# Nanobody interface with a RinA family phage transcriptional regulator

The target is a RinA family phage transcriptional regulator from *Leuconostoc fallax*, possibly a single domain of it.

Target sequence: MADKIDAVLRDYFTGALDLKIIQRKRELDSVGSTDENVGGGRAQNKHTRPLDDMLIRYESDYELQALFRQRRIMKEWLSSGVCDKETNEILKLHYGKKYTWDKISNELFIGRNTAIRKRNWFKRVLAVQM

Starting nanobody, numbered sequentially along the chain: QVQLQESGGGLVQAGGSLRLSCAASGGTISNRAMGWFRQAPGKEREFVAASFRSGGFTYYADSVRGRFTISRDNAKNTVYLEMNSLKPEDTAVYYCAASSRGSQQLGDPEDVGFWGQGTQVTVSS

Structure prediction before any mutation:
Amino acid sequence: MADKIDAVLRDYFTGALDLKIIQRKRELDSVGSTDENVGGGRAQNKHTRPLDDMLIRYESDYELQALFRQRRIMKEWLSSGVCDKETNEILKLHYGKKYTWDKISNELFIGRNTAIRKRNWFKRVLAVQM
Amino acid sequence: QVQLQESGGGLVQAGGSLRLSCAASGGTISNRAMGWFRQAPGKEREFVAASFRSGGFTYYADSVRGRFTISRDNAKNTVYLEMNSLKPEDTAVYYCAASSRGSQQLGDPEDVGFWGQGTQVTVSS
């Protein structure tokens, strides 16, 4: 559980989460393109459009939906004011820039234990949402 | 600055329900994390529930999740704890808690900026 939450925070603050979403969409687009012969499906059938087929593939893919859920939860909890300004900076430095706790303490002028406790509090709160 | 006054405690049978209220004065609760802690005899004060300054965001201790509901009414400067399916182990003095200004940290007693005086909840078996 803790390792999963740390991984999500790391992915979010490094930008890797958005990259994973883009990569998975490309993988699903390739499967749809391979499964659909060029020119054949659209010429015969007005009931299904290529965009509708793509959206169905995305909505049915567990991996992509899990990534979307992770991004939505992170955006909601970080941007809503629930995560106070100091905690947000701690998370950026720790997960995004991979600073040590000593460096975070020096950078933000806060106690080392205070920084760790603020990160741990947010992790506990976030874990319930995942 | 902020003063917190709890009410609604009392004696209830196991399985019963109570609703606690915490009226704040001397300052607004709208920018604070608000919450409840409890202390059973011979034990340390422990976290129960938190309501973050943004409406709809809450967090509960595992022992009460699904049974307790925290809510707030910023217009009335008041926080509530709705307690259902009460158990004898819920017996404790319940304290309203407010975070320091600018903080949403409320996980441990040392995070609390202001405490209420407490209200006794007793759950008989």

All structures and outcomes described here are computed, and none comes from an experiment.

## CDR2 and the charges around target Arg117

Design 1, p.Phe52Leu + p.Asp108Leu + p.Asp111Thr, scores far below the starting nanobody, which serves as the template. In the template, Phe52 of CDR2 lies against target Trp77, Val82, Trp121 and Val125, while Asp108 and Asp111 of CDR3 form salt bridges with target Arg117. The changes remove an aromatic ring and both carboxylates, and the model finds no reliable binding mode. Either loss could be responsible.

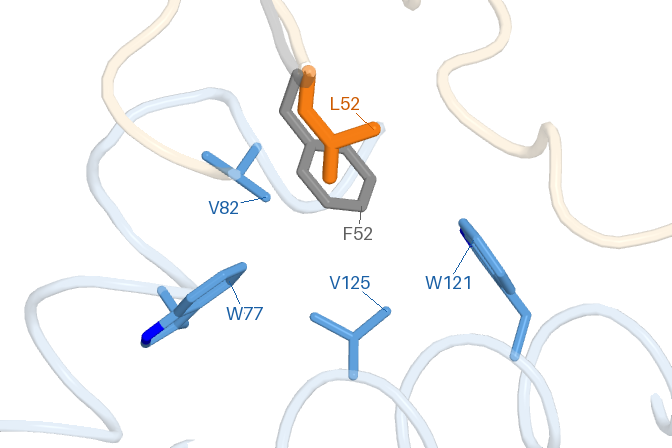
Binder p.Phe52Leu, overlaid on the template's pose beside target Trp77, Val82, Trp121 and Val125, with the old side chain gray, the new one orange and target residues blue. Only one of the repeated predictions is pictured each time, with dashes for its possible hydrogen bonds; the text follows the consensus of the predictions, so the two can differ.

Design 2, p.Ser54Thr + p.Leu106Phe + p.Asp108Trp, is strongly disfavored by the calculation. The template's Ser54, in CDR2, hydrogen-bonds to the backbone of target Ser80; in CDR3, Leu106 grazes target Trp121 and Asp108 pairs with target Arg117. Every replacement is larger, and tryptophan cannot form a salt bridge. Crowding or lost charge may matter, but the predicted complex is too uncertain to say.

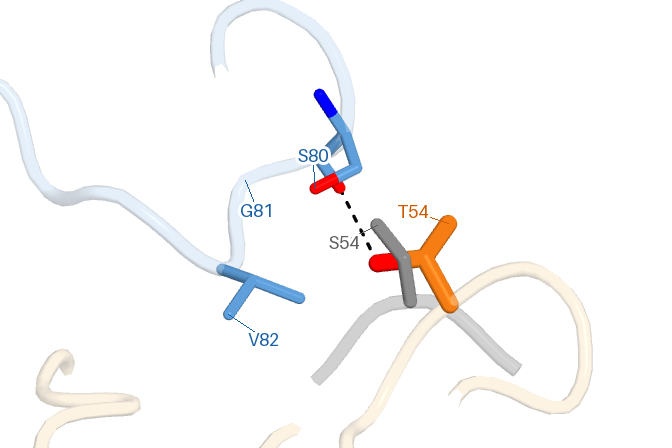
Binder p.Ser54Thr beside target Ser80, Gly81 and Val82.

With p.Tyr59Trp + p.Glu110Ser, design 3 comes out far behind in the prediction. Trp59 in CDR2 covers the same target residues as the tyrosine: Trp121, Arg124, Val125 and Val128. Ser110 in CDR3 gives up the glutamate's packing and salt bridge with target Arg117.

Elsewhere, binder Phe47 leaves target Trp121, Phe57 leaves target Val82, and Gln104 loses its backbone hydrogen bond to target Asp84. New links from the Thr58 backbone to target Gln129 and from Asp108 to target Arg124 apparently do not compensate. The larger ring may shift the binder, although its effect is not isolated.

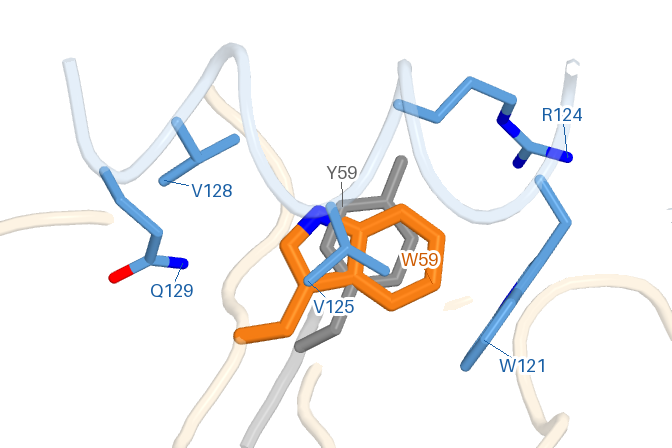
Binder p.Tyr59Trp with target Trp121, Arg124, Val125, Val128 and Gln129.

Design 4 carries p.Phe52Tyr + p.Arg53Glu + p.Leu106Met and is much less likely to bind, by the model. Tyrosine brings a hydroxyl to the largely nonpolar site of Phe52. Glutamate reverses the charge of Arg53, a CDR2 residue that hydrogen-bonds to the backbone of target Gly81, and methionine alters a marginal contact with target Trp121. No dependable complex emerges to distinguish these effects.

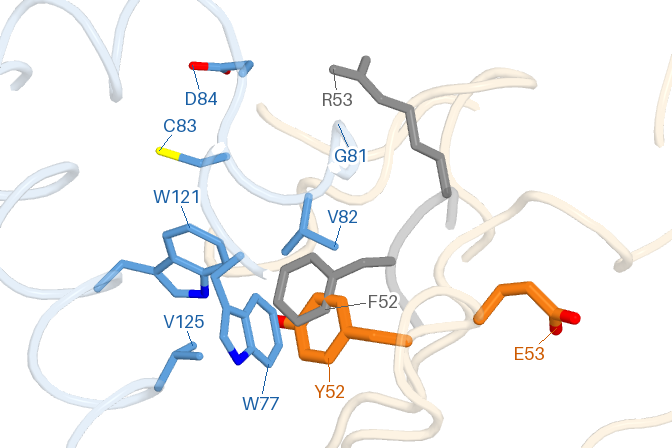
Binder p.Phe52Tyr + p.Arg53Glu near target Trp77, Gly81, Val82, Asp84, Trp121 and Val125.

Design 5, p.Asn31Asp + p.Arg101Ala + p.Glu110Arg, scores above the template. Binder positions 31 in CDR1 and 101 in CDR3 have no consistent target contact before or after. Arg110 still rests against target Arg117, but like charges now replace the salt bridge, and binder Asp108 also goes from a salt bridge to simple packing there.

These contacts do not explain the gain. Arginines can stack despite their charge, and the other changes may act through loop shape or charge distribution, but none can be credited individually. All three are carried forward in the new template.

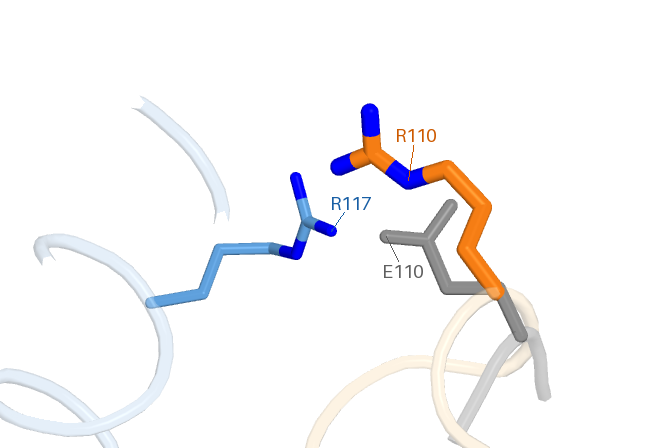
Binder p.Glu110Arg next to target Arg117.

## CDR1 and the middle of CDR3

The calculation heavily disfavors design 6, p.Arg32Tyr + p.Ser103Asn + p.Gln104Gly. In the template, Arg32 of CDR1 makes no persistent target contact, and Ser103 only brushes target Asp84 and Lys118. Gln104 lies against target Val82 and Asp84 and hydrogen-bonds through its backbone to target Asp84 and Trp121. Glycine removes that side-chain packing, but the model cannot place this variant reliably, leaving the cause open.

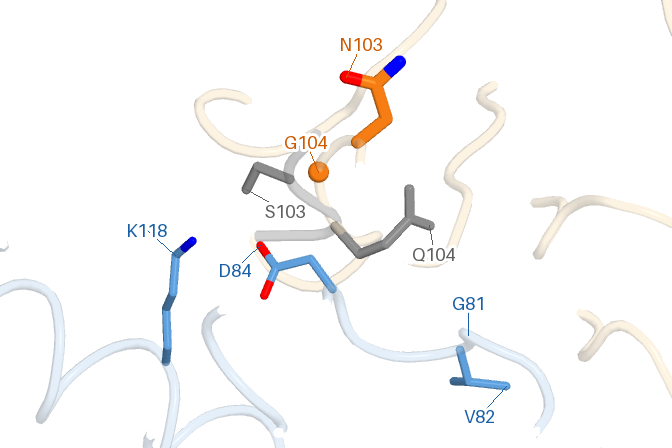
Binder p.Ser103Asn + p.Gln104Gly near target Gly81, Val82, Asp84 and Lys118.

Design 7, p.Arg32Tyr alone, also falls far behind in the prediction, with no settled binding mode. This change could therefore account for design 6 by itself. Because Arg32 has no stable contact with the target, any role is probably indirect, perhaps in supporting the neighboring binder loops.

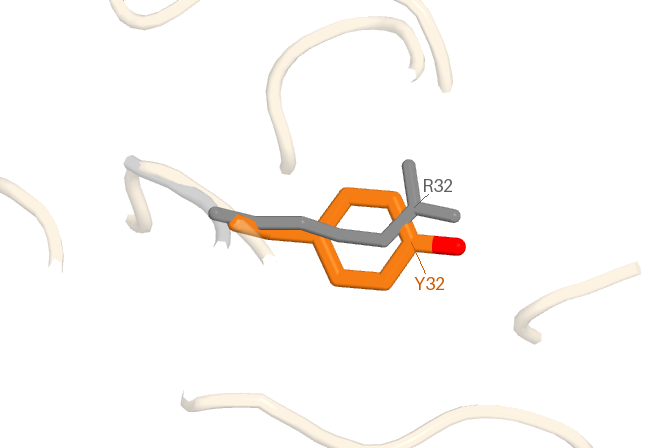
Binder p.Arg32Tyr overlaid on the template's pose, with no target residue near enough to draw.

## The surface around target Trp121

Design 8, p.Phe52Leu, scores far below the template. Phe52 here contacts target Val82, Trp121 and Val125, whereas the leucine variant cannot be positioned with confidence. Leucine is also hydrophobic, so the site appears to need more than that, plausibly a broad, flat ring against the tryptophan and valines.

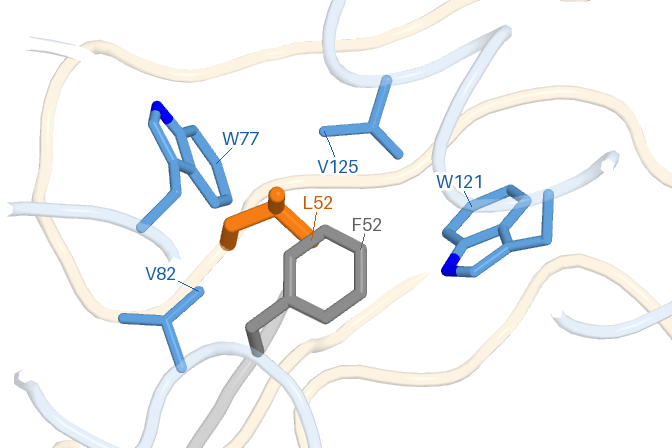
Binder p.Phe52Leu among target Trp77, Val82, Trp121 and Val125.

By the model, design 9, p.Phe52Tyr + p.Gln105Tyr + p.Arg110Gln, is far less likely to bind. Besides adding a hydroxyl at binder position 52, it puts a rigid ring where the flexible Gln105 of CDR3 meets target Lys118 and Trp121, and shortens the side chain lying along target Arg117. Its orientation on the target is unresolved. Tyr52 is shared with design 4, which casts suspicion on the hydroxyl without isolating it.

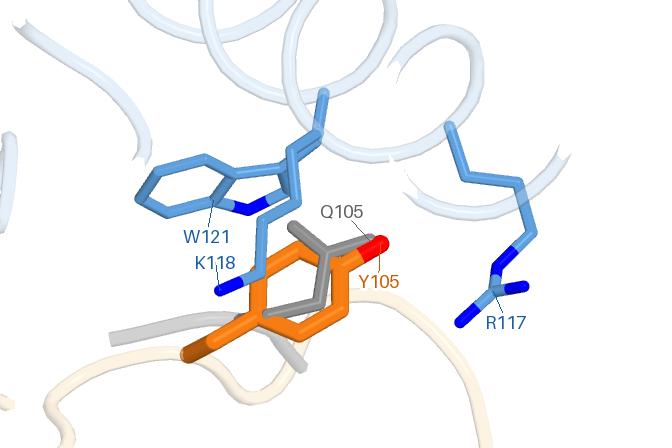
Binder p.Gln105Tyr beside target Arg117, Lys118 and Trp121.

Design 10 combines p.Phe52Trp + p.Phe57Trp + p.Ser103Gly and comes out far behind in the prediction. The template's Phe57, in CDR2, covers target Glu76, Trp77, Ser80 and Val82, adjoining the Phe52 site, while Ser103 is peripheral. No credible complex is obtained. Two indole rings may be too bulky for these adjacent sites, though the added flexibility of glycine could also contribute.

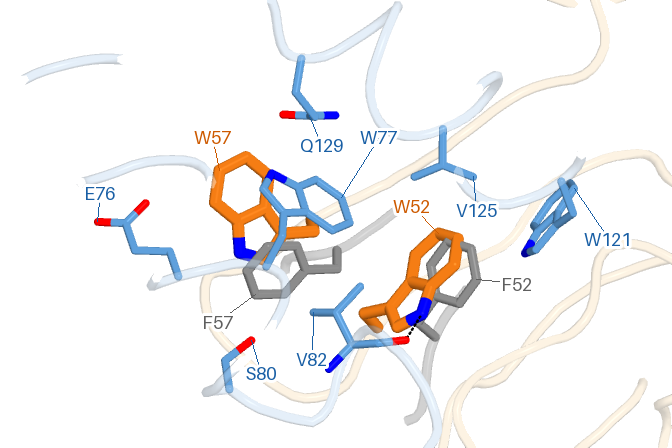
Binder p.Phe52Trp + p.Phe57Trp with target Glu76, Trp77, Ser80, Val82, Trp121 and Val125.

Design 11, p.Tyr59Trp + p.Gly107Ala, is disfavored by a wide margin in the calculation. Tyr59 normally spans the target helix from Trp121 to Val128, and Gly107 of CDR3 just reaches target Trp121 and Arg124. Both positions gain bulk, and the placement becomes uncertain. Together with design 3, this suggests that tryptophan suits position 59 poorly, although it is never tested alone.

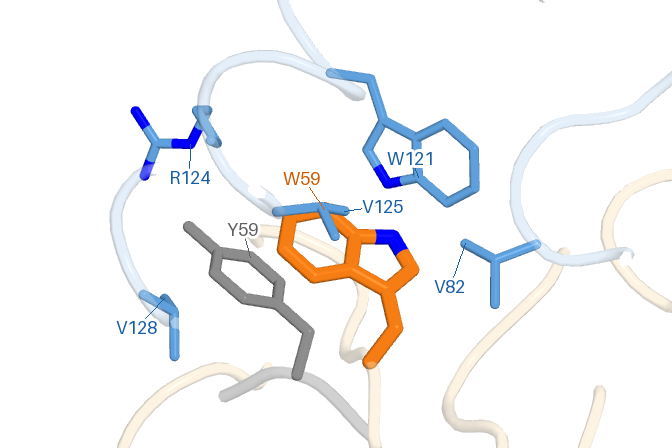
Binder p.Tyr59Trp near target Val82, Trp121, Arg124, Val125 and Val128.

With p.Gln105Tyr + p.Gly107Val, design 12 scores far below the template and has no well-defined docking position. Tyrosine again replaces the glutamine against target Lys118 and Trp121, and branched valine restricts the backbone at position 107. As in design 11, the loop may need glycine's small size or flexibility, but Tyr105 is an equally possible cause.

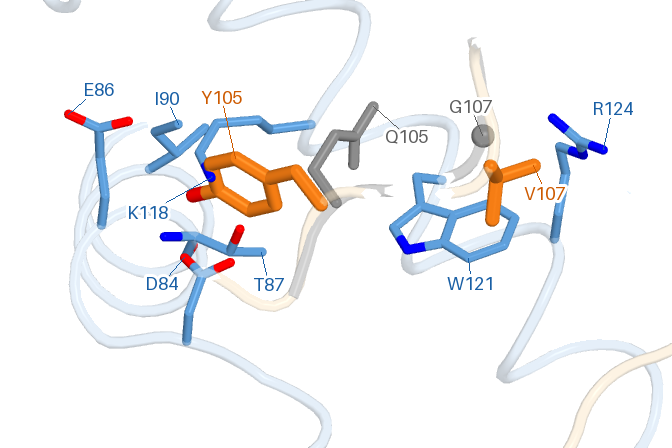
Binder p.Gln105Tyr + p.Gly107Val overlaid on the template's pose near target Asp84, Thr87, Lys118, Trp121 and Arg124.

Design 13, p.Arg53Glu + p.Gln104Leu + p.Gln105Tyr, is much less likely to bind, according to the model. Glutamate replaces the arginine that bonds to target Gly81, leucine puts a nonpolar group beside target Asp84, and tyrosine adds bulk near target Lys118. The structure is too doubtful to yield new contacts. Every design with Glu53 or Tyr105 fares badly, but always alongside other changes.

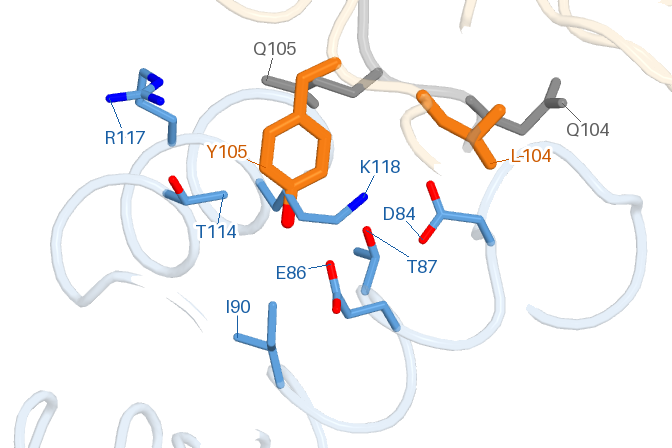
Binder p.Gln104Leu + p.Gln105Tyr overlaid on the template's pose near target Asp84, Glu86, Thr87, Arg117 and Lys118.

## CDR3 and the CDR2 turn

Design 14, p.Ser103Asn + p.Gln104Gly, comes out ahead in the prediction. Asn103 lightly touches target Gly81 and Asp84, where serine grazed Asp84 and Lys118. Gly104 keeps the backbone hydrogen bond to target Trp121 but loses the contacts with target Val82 and Asp84.

CDR2 adjusts as well. Phe52 regains contact with target Trp77, and Ser54 adds hydrogen bonds to the backbone of target Ser79 and Ser80. Meanwhile, Ala50 leaves target Trp121, Phe57 leaves target Val82, and Arg53 loses its hydrogen bond to target Gly81. Removing the glutamine may let CDR2 seat differently, though the two changes are not separated. Both enter the template, and the result points to Tyr32 as the liability in design 6.

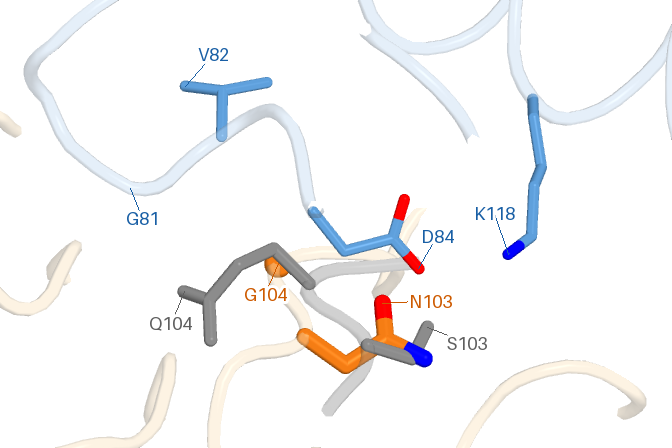
Binder p.Ser103Asn + p.Gln104Gly beside target Gly81, Val82, Asp84 and Lys118.

Design 15, p.Asp111Tyr, is sharply disfavored by the calculation. Asp111 provides the remaining salt bridge to target Arg117, and with a neutral, bulky ring in its place the model no longer settles on a complex. The carboxylate may be especially useful because it offsets the nearby positive charge of binder Arg110.

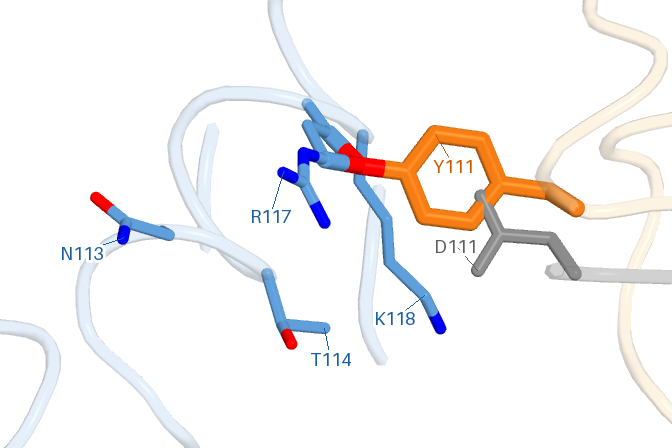
Binder p.Asp111Tyr near target Asn113, Thr114, Arg117 and Lys118.

Design 16, p.Phe57Lys + p.Gly104Gln, scores far below the template. Lys57 touches target Glu76, Trp77 and Ser80 as phenylalanine does, but makes no salt bridge with the glutamate. Gln104 lies against target Gly81 and Val82, without the glycine's backbone bond to target Trp121. Also lost are the hydrogen bonds from Ser54 to target Ser79 and from Tyr59 to target Arg124, and the packing of Leu106 on target Trp121. Earlier templates accommodate Gln104, so the missing ring at position 57 is a plausible cause, but reversing part of design 14 may also be costly.

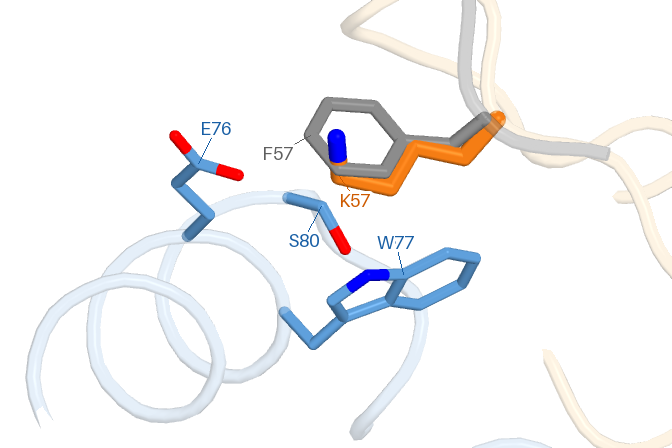
Binder p.Phe57Lys beside target Glu76, Trp77 and Ser80.

Design 17, p.Gly55Pro, is more likely to bind, by the model, and is kept. Neither residue makes a lasting target contact, and binder Leu106 loses its packing on target Trp121, so contacts do not account for the improvement. Proline may stiffen the CDR2 turn in a shape that presents Ser54 and Phe57 to the target.

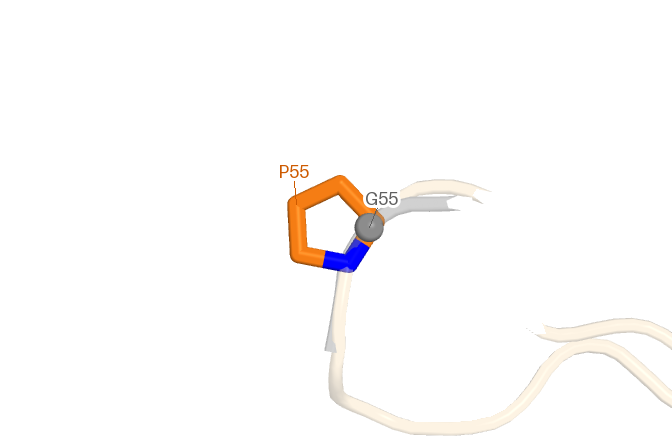
Binder p.Gly55Pro, with no target residue close enough to be shown.

## The interface as a whole

Design 17 is the best overall. It carries p.Asn31Asp + p.Gly55Pro + p.Arg101Ala + p.Ser103Asn + p.Gln104Gly + p.Glu110Arg, scores far above the starting nanobody and has a confidently predicted interface.

Final nanobody: QVQLQESGGGLVQAGGSLRLSCAASGGTISDRAMGWFRQAPGKEREFVAASFRSPGFTYYADSVRGRFTISRDNAKNTVYLEMNSLKPEDTAVYYCAASSAGNGQLGDPRDVGFWGQGTQVTVSS

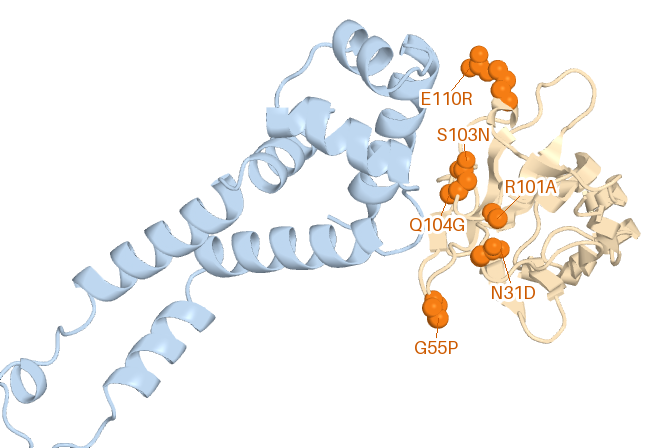
The final complex, with the target pale blue, the binder pale orange and side chains that differ from the start as orange spheres.

The predictions favor an aromatic core of moderate size around target Trp121. Binder Phe52 fits among target Trp77, Val82, Trp121 and Val125, and leucine does not substitute for it. Framework Phe47 also contacts target Trp121, Tyr59 follows that helix and hydrogen-bonds to target Arg124, and Phe57 covers target Glu76, Trp77 and Ser80.

Around this core, the model favors small or polar residues: Ser54 bonding to the backbone of target Ser79 and Ser80, Gln105 against target Lys118 and Trp121, and glycines at 104 and 107, whose backbones bond to target Trp121 and Arg124, respectively. Pro55 is preferred in the CDR2 turn. At target Arg117, the favored arrangement is a carboxylate at binder position 111, with Asp108 and Arg110 packed alongside, so more salt bridges do not necessarily score higher.

The clearest changes to avoid, each disfavored alone, are p.Phe52Leu, p.Asp111Tyr and p.Arg32Tyr, the last despite making no steady target contact in the template. The predictions also lean against larger side chains at binder positions 52, 57, 59, 105 and 107, glutamate at 53 and lysine at 57, although that evidence comes only from combined changes.